Engineer: The target is a cystatin domain-containing protein from Trichuris.

Target sequence: MLRVTALLFAFAFATSNGFLAGGWSPMDPGSEQAKEVAHKSLADRNAKTDSVYHDMLIKIVEATTQVVNGINYELKMYIGQSTCTKKDVKPEEVHSKCKLSDGDSAQKCKVNVYEQPWTNIFEVNEFSCKSATRQEALQA

Starting binder: SEKQQLQMQLAMLEQMRTELQWEYTRVNKRKKKLEAEGKPEDEEEIKVLKEMLEILKEMIEEVIKMIQEVQAKLAAQ

Predicted starting complex, target first:
Amino acid sequence: MLRVTALLFAFAFATSNGFLAGGWSPMDPGSEQAKEVAHKSLADRNAKTDSVYHDMLIKIVEATTQVVNGINYELKMYIGQSTCTKKDVKPEEVHSKCKLSDGDSAQKCKVNVYEQPWTNIFEVNEFSCKSATRQEALQA
Amino acid sequence: SEKQQLQMQLAMLEQMRTELQWEYTRVNKRKKKLEAEGKPEDEEEIKVLKEMLEILKEMIEEVIKMIQEVQAKLAAQ
Repeated sequence: MLRVTALLFAFAFATSNGFLAGGWSPMDPGSEQAKEVAHKSLADRNAKTDSVYHDMLIKIVEATTQVVNGINYELKMYIGQSTCTKKDVKPEEVHSKCKLSDGDSAQKCKVNVYEQPWTNIFEVNEFSCKSATRQEALQA
Repeated sequence: SEKQQLQMQLAMLEQMRTELQWEYTRVNKRKKKLEAEGKPEDEEEIKVLKEMLEILKEMIEEVIKMIQEVQAKLAAQ
């Protein structure tokens, strides 16, 4: 009973962030949370692919989120080859240590992530990409 | 009706879960930023943030249990 009472009193009743329970809500693609999810999902993908170079984020063009028992994210974003090889740089360090290569190519990706931070769960459930140009990515 | 009361309770609990989960995310980010910077003057704030995260985790887990209980009652209708 004391824990339930503490929950009710500690609950910040007035702070709606515009997110709706059970539904998908828009999320600012430029927000730090959207960027963190993008970087972590890329780290997961880079660890699982056998290319010589890591891919890195160019731009997030759309982000949505859904609160469940945990948090679902869907991102639409552009990625491109980084200047770093997988031999030299760990996947989780790419966003801080690497730069985008000077190539003309990019990929446009749809990414679905489930996370539950209080139990350290981060699951990339979809990361599907199609070919794009660097010009398309930069103009988006 | 009991069904209507359970539906209203579920909506309230789902909103509480939403707000608690985002608050956990914000507090956790703040803690990780300070830990990465490693400044001695931030050690007391990091301790407070860790305590806040433990409370938020307990609250999230309790609200999830309450949601499950209400959902079970609704399914029995």

Analyst: All structures and binding changes here are computed predictions, not laboratory measurements.

Engineer: Imagine swapping the binder's glutamate 14 to arginine and arginine 17 to methionine. Glu14 rests on target Ala21, while Arg17 lies against target Val68 and hydrogen-bonds to its backbone and to Asn69. How would affinity compare?

Analyst: Predicted affinity is far lower, so the starting design stays. The mutant has no reliable placement on the target. Methionine cannot make arginine's hydrogen bonds, a plausible cause, though either swap could be responsible.

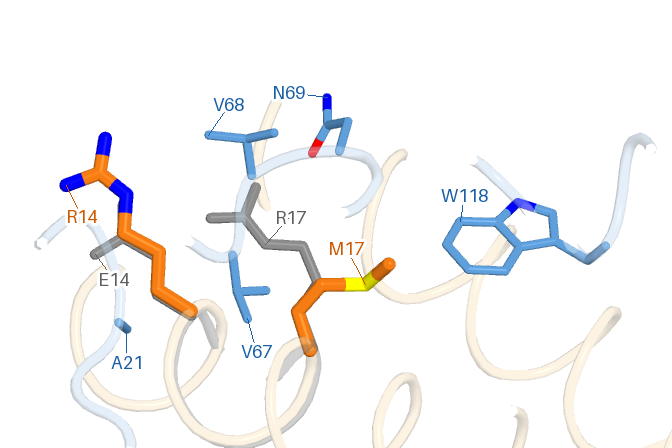
Arginine 17 to methionine and glutamate 14 to arginine, overlaid on the earlier pose, with old side chains gray, new ones orange, and target residues including Ala21, Val68 and Asn69 blue. Each close-up shows one of several predicted models, with close polar atoms joined by dashes; the text counts only contacts that most of the models share.

Engineer: Would tryptophan 22 to asparagine with lysine 29 to leucine hurt the binder's grip? Trp22 covers target Thr65, Val67, Ile71 and Tyr73. Lys29 touches and hydrogen-bonds to target Gln33 and forms a salt bridge with Glu36.

Analyst: Yes, the pair is predicted to weaken binding, and no dependable pose emerges. Small, polar asparagine probably cannot cover that largely hydrophobic patch, but this mutant doesn't separate the swaps.

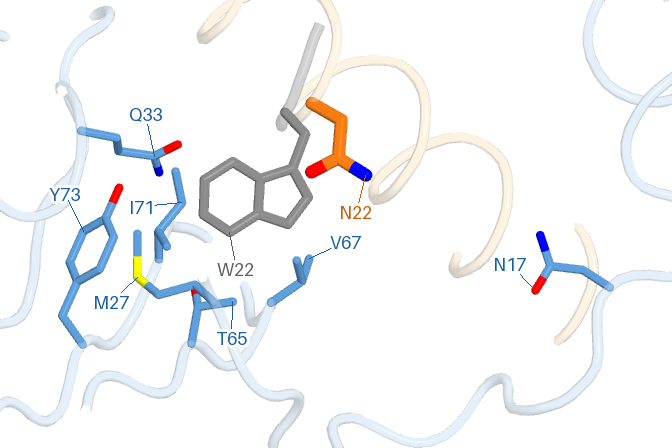
Tryptophan 22 to asparagine, near target Thr65, Val67, Ile71 and Tyr73.

Engineer: Assess whether tyrosine 24 to lysine with glutamate 62 to aspartate damages binding. Tyr24 sits against target Pro117 and Trp118, and Glu62 grazes target Arg3 and Val4.

Analyst: It does; predicted binding suffers badly, leaving the pose uncertain. I suspect the lost aromatic ring, since tyrosine has the more substantial contacts, but aspartate may contribute.

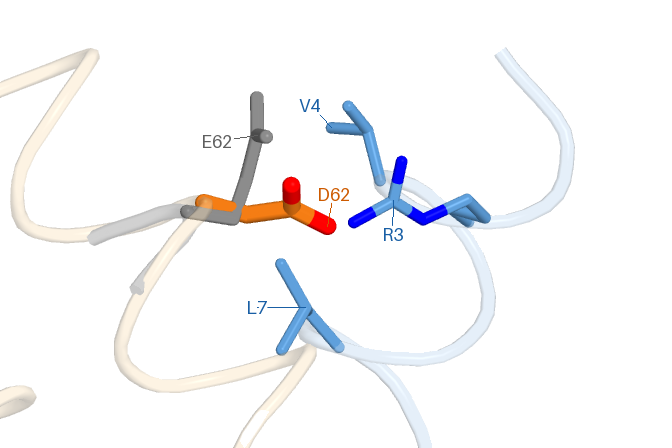
Glutamate 62 to aspartate, overlaid on the earlier pose near target Arg3, Val4 and Leu7.

Engineer: Should tyrosine 24 to aspartate, alone, go into affinity maturation? It replaces the same ring beside target Pro117 and Trp118.

Analyst: No; it seems to undermine modelled binding severely, and the binder cannot be placed with confidence. Both charged replacements fare poorly, suggesting that this target loop prefers a broad aromatic surface against its own rings.

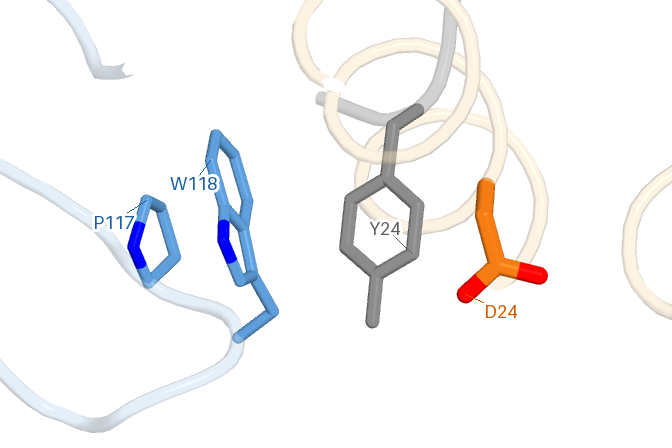
Tyrosine 24 to aspartate, beside target Pro117 and Trp118.

Engineer: How does glutamate 62 to asparagine change affinity? The glutamate only brushes target Arg3 and Val4.

Analyst: It probably leaves predicted affinity unchanged, so it isn't kept. Asn62 has no lasting target contact, the pose shifts, and binder Glu19 leaves target Phe11. The glutamate appears dispensable, which points toward Tyr24 in the earlier pair.

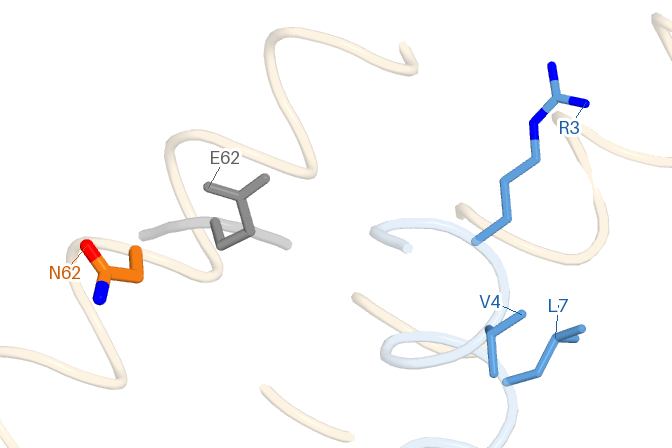
Glutamate 62 to asparagine, with target Arg3, Val4 and Leu7.

Engineer: Rate threonine 25 to valine. The threonine lightly touches target Gln33, Ile71 and Pro117.

Analyst: Most likely beneficial in the predictions, making this the best design so far. Valine keeps the same faint contacts. Elsewhere, binder Met16, Met59 and Glu62 meet target Ala10, Phe9 and Ala6 respectively, while binder Glu19 loses target Phe11. Exchanging a hydroxyl for a methyl may suit the partly nonpolar surroundings, though the local contacts don't explain the gain.

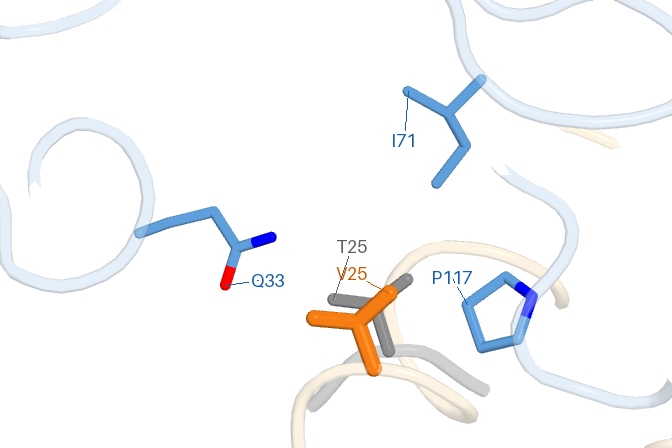
Threonine 25 to valine, among target Gln33, Ile71 and Pro117.

Engineer: Imagine that Val25 design differing only by lysine 31 to arginine. The lysine has no consistent target contact. How would affinity compare?

Analyst: Expected affinity is comparable, and lysine stays. Arginine also finds no steady partner, which probably explains why it matters little. Binder Glu62 loses target Ala6 without evident cost.

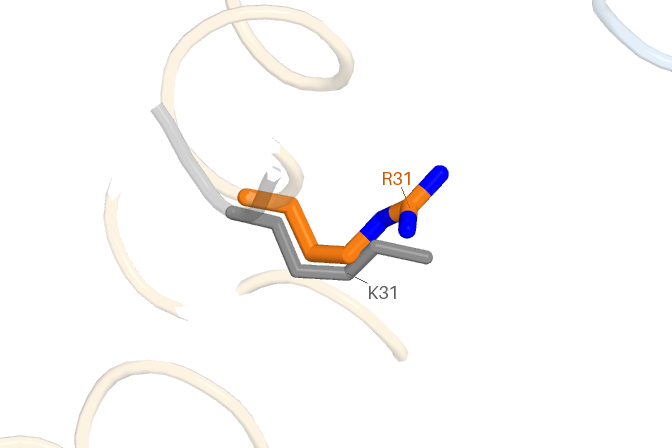
Lysine 31 to arginine, with no target residue near enough to draw.

Engineer: Would glutamine 21 to glutamate hurt the grip? Gln21 hydrogen-bonds to the backbone of target Val68 and Gly70 and nestles against Gly70 and Trp118.

Analyst: Yes, predicted binding weakens sharply, with no trustworthy pose. Glutamine's amide can donate hydrogen bonds to backbone carbonyls. Glutamate has a similar shape but cannot donate, and would probably bury an unpaired charge.

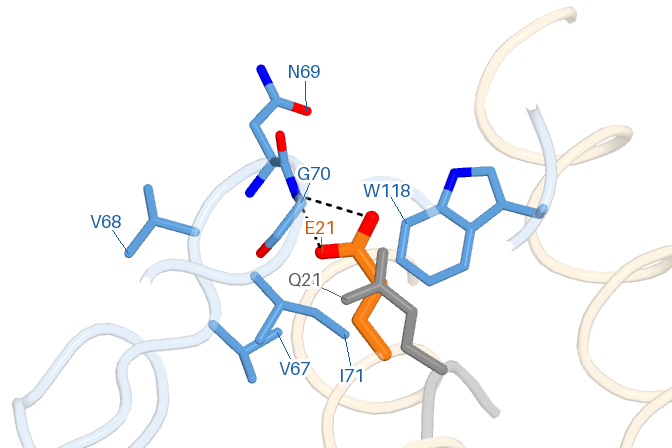
Glutamine 21 to glutamate, beside target Val68, Gly70 and Trp118.

Engineer: Assess whether isoleucine 64 to threonine damages binding. Ile64, on the binder's second helix, leans on target Asn69.

Analyst: It doesn't; computed binding is stable, though the swap isn't adopted. Threonine only skims Asn69. Binder Arg17 now rests against that residue, losing its hydrogen bond there and its packing against target Val68. A smaller, uncharged side chain seems tolerable.

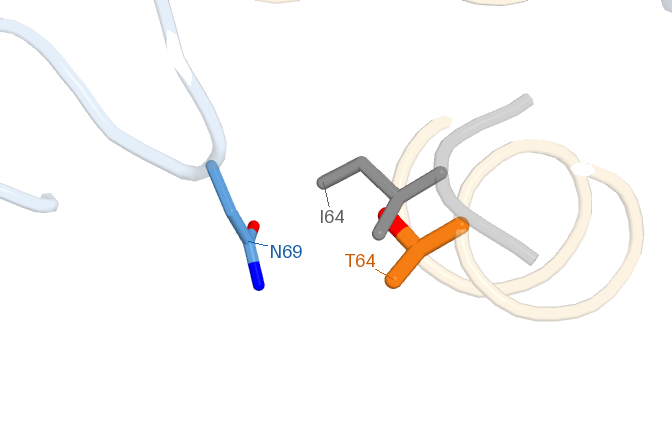
Isoleucine 64 to threonine, next to target Asn69.

Engineer: Should glutamate 14 to leucine go into affinity maturation? In the best design so far, Glu14 just grazes target Ala21.

Analyst: Yes; it seems to boost predicted binding, and it joins Val25 in the best design so far. Contacts don't explain this: Leu14 has no steady partner, and in the shifted pose binder Met16, Met59 and Glu62 lose target Ala10, Phe9 and Arg3. Leucine favors helices, so it may stabilize the binder's first helix.

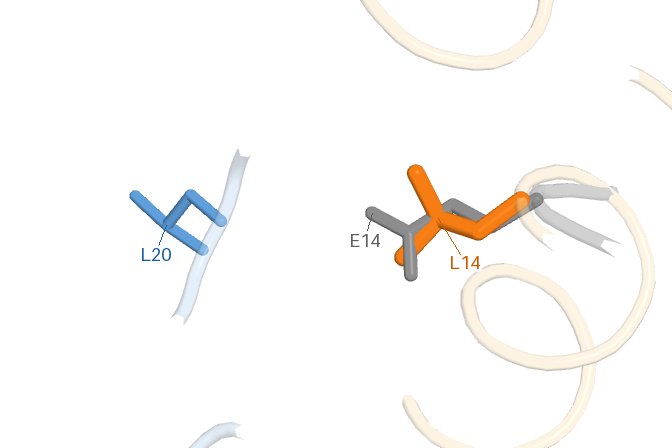
Glutamate 14 to leucine near target Leu20, with the old binder overlaid on the new pose.

Engineer: How does tryptophan 22 to asparagine alone change affinity? The ring still spans target Thr65, Val67, Ile71 and Tyr73.

Analyst: It probably lowers it greatly, according to the prediction, and no convincing pose remains. With the swap isolated, the likely cause is the loss of a large nonpolar surface across the target's strands.

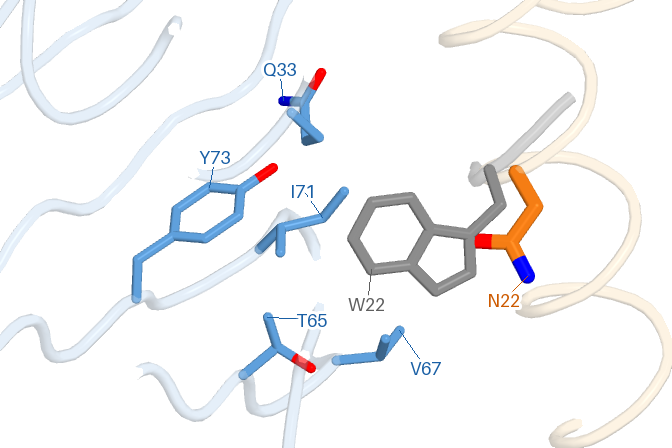
Tryptophan 22 to asparagine, overlaid on the earlier pose by target Thr65, Val67, Ile71 and Tyr73.

Engineer: Rate leucine 14 to asparagine. The leucine makes no persistent contact with the target.

Analyst: Most likely very harmful to modelled binding. The pose shifts and Asn14 does settle against target Ala21, so an added contact is no guarantee of improvement. Asparagine is a poorer helix former than glutamate or leucine, which fits a role in helix stability.

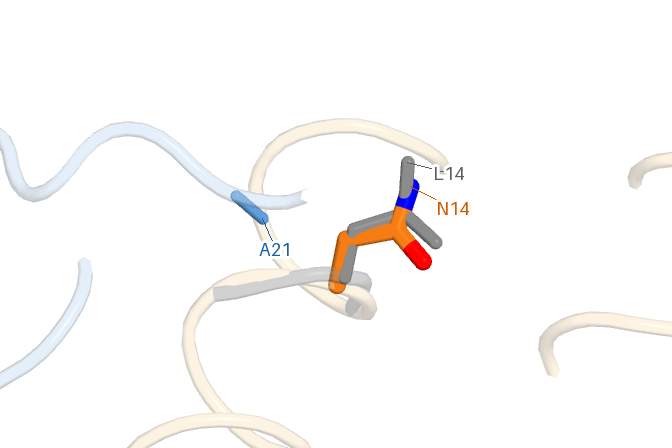
Leucine 14 to asparagine near target Ala21, with the old binder overlaid on the new pose.

Engineer: Imagine glutamine 21 to glutamate together with isoleucine 64 to lysine. Gln21 engages target Val68, Gly70 and Trp118, and Ile64 meets target Asn69. How would affinity compare with the best design so far?

Analyst: Predicted affinity is much lower, and the placement is unreliable. Glutamate 21 alone already gives a large drop, so this says little about the lysine.

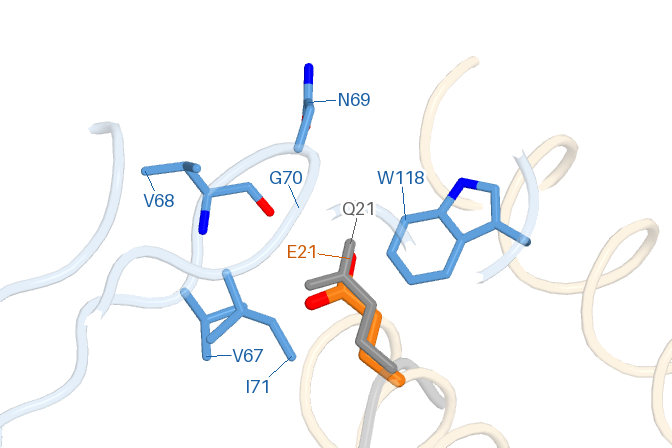
Glutamine 21 to glutamate, overlaid on the earlier pose by target Val68, Gly70 and Trp118.

Engineer: Would lysine 29 to glutamate with isoleucine 64 to valine hurt the grip? Lys29 hydrogen-bonds to target Gln33 and pairs with Glu36, while Ile64 contacts target Asn69.

Analyst: No, binding is expected to hold steady, and neither swap is kept. In a shifted pose, Glu29 touches target Gln33 and bonds to its backbone, but sits near the like-charged Glu36. Val64 hardly reaches Asn69, and binder Arg17 trades its hydrogen bond there for packing. Binder Lys32 gains a salt bridge to target Glu36 and binder Trp22 reaches target Phe19, which may compensate.

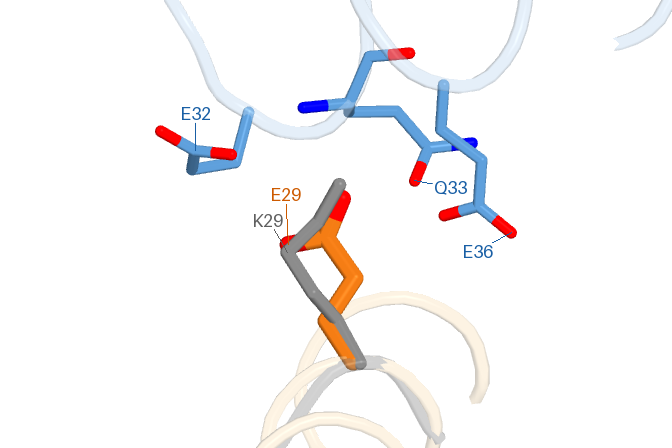
Lysine 29 to glutamate near target Glu32, Gln33 and Glu36, with the old binder overlaid on the new pose.

Engineer: Assess whether lysine 29 to leucine with lysine 65 to arginine damages binding. Lys29 has those same links to target Gln33 and Glu36, and Lys65 has no regular target partner.

Analyst: It doesn't; predicted binding improves, and both swaps enter the best design so far. The pose shifts, with Leu29 lying along Glu32, Gln33 and Glu36 on the target's helix. Binder Lys32 takes over the Glu36 salt bridge, and binder Trp22 adds target Met27. Arg65 still has no steady contact, so leucine against the carbon stems of those polar side chains is the likelier contributor, though neither swap is isolated.

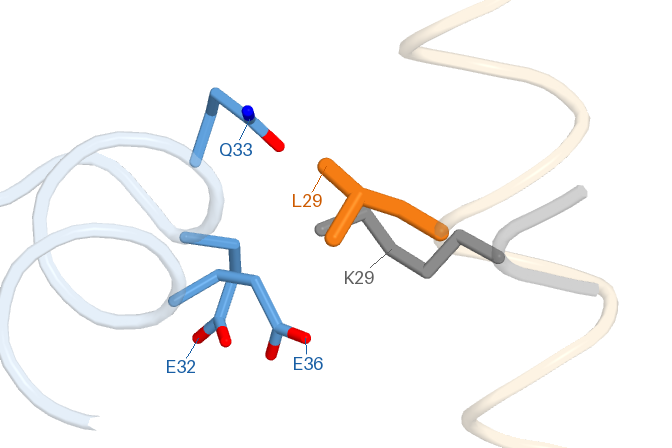
Lysine 29 to leucine, beside target Glu32, Gln33 and Glu36.

Engineer: Should isoleucine 64 to lysine, alone, go into affinity maturation? Ile64 still rests on target Asn69.

Analyst: No; it seems to undermine computed binding heavily. Lys64 scarcely meets Asn69. Binder Arg17 loses its Asn69 hydrogen bond and Val68 packing, and binder Trp22 leaves target Met27, although binder Thr18, Arg26 and Met66 gain target Ala21, Asn17 and Leu7. Threonine brings the same Arg17 losses without a penalty, so lysine's length or positive charge may be the trouble.

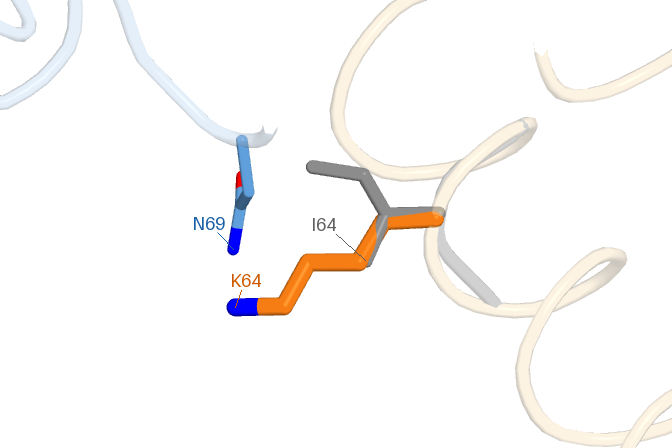
Isoleucine 64 to lysine near target Asn69, with the old binder overlaid on the new pose.

Engineer: Which design is best overall?

Analyst: The one combining glutamate 14 to leucine, threonine 25 to valine, lysine 29 to leucine and lysine 65 to arginine. It is predicted to bind far better than the start, with a confidently modelled interface.

Final binder: SEKQQLQMQLAMLLQMRTELQWEYVRVNLRKKKLEAEGKPEDEEEIKVLKEMLEILKEMIEEVIRMIQEVQAKLAAQ

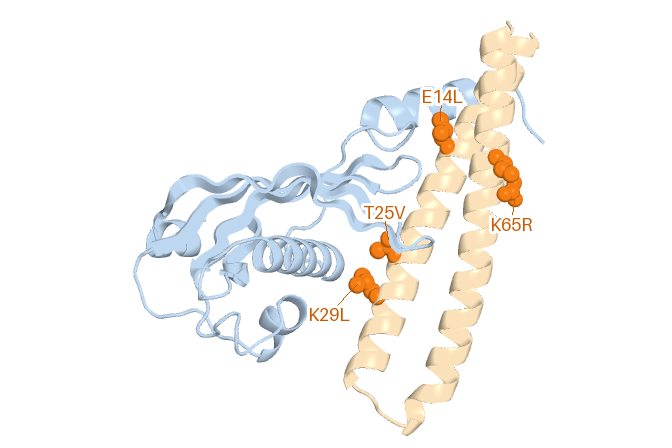
The final complex, with the target pale blue, the binder pale orange, and side chains that differ from the start as orange spheres.

Engineer: What does this target want from a binder?

Analyst: The predictions favor a first helix carrying Gln21 to hydrogen-bond with the target's Val68 and Gly70 backbone, Trp22 to cover its hydrophobic strand patch, and Tyr24 against its Pro117 and Trp118. Binder Arg17 also bonds to the Val68 loop, though its importance is never isolated. Binder Thr18 contacts target Val67, and binder Lys57 and Ile60 contact target Trp118, all untested.

Around that core, they favor nonpolar binder residues: helix-friendly leucine at 14, valine at 25 and probably leucine at 29, with Lys32 pairing with target Glu36. Position 64 accepts modest, uncharged side chains, while 31 and 62 tolerate the single swaps tried. They disfavor glutamate at 21, asparagine at 14 or 22, a charged replacement for the ring at 24, and lysine at 64.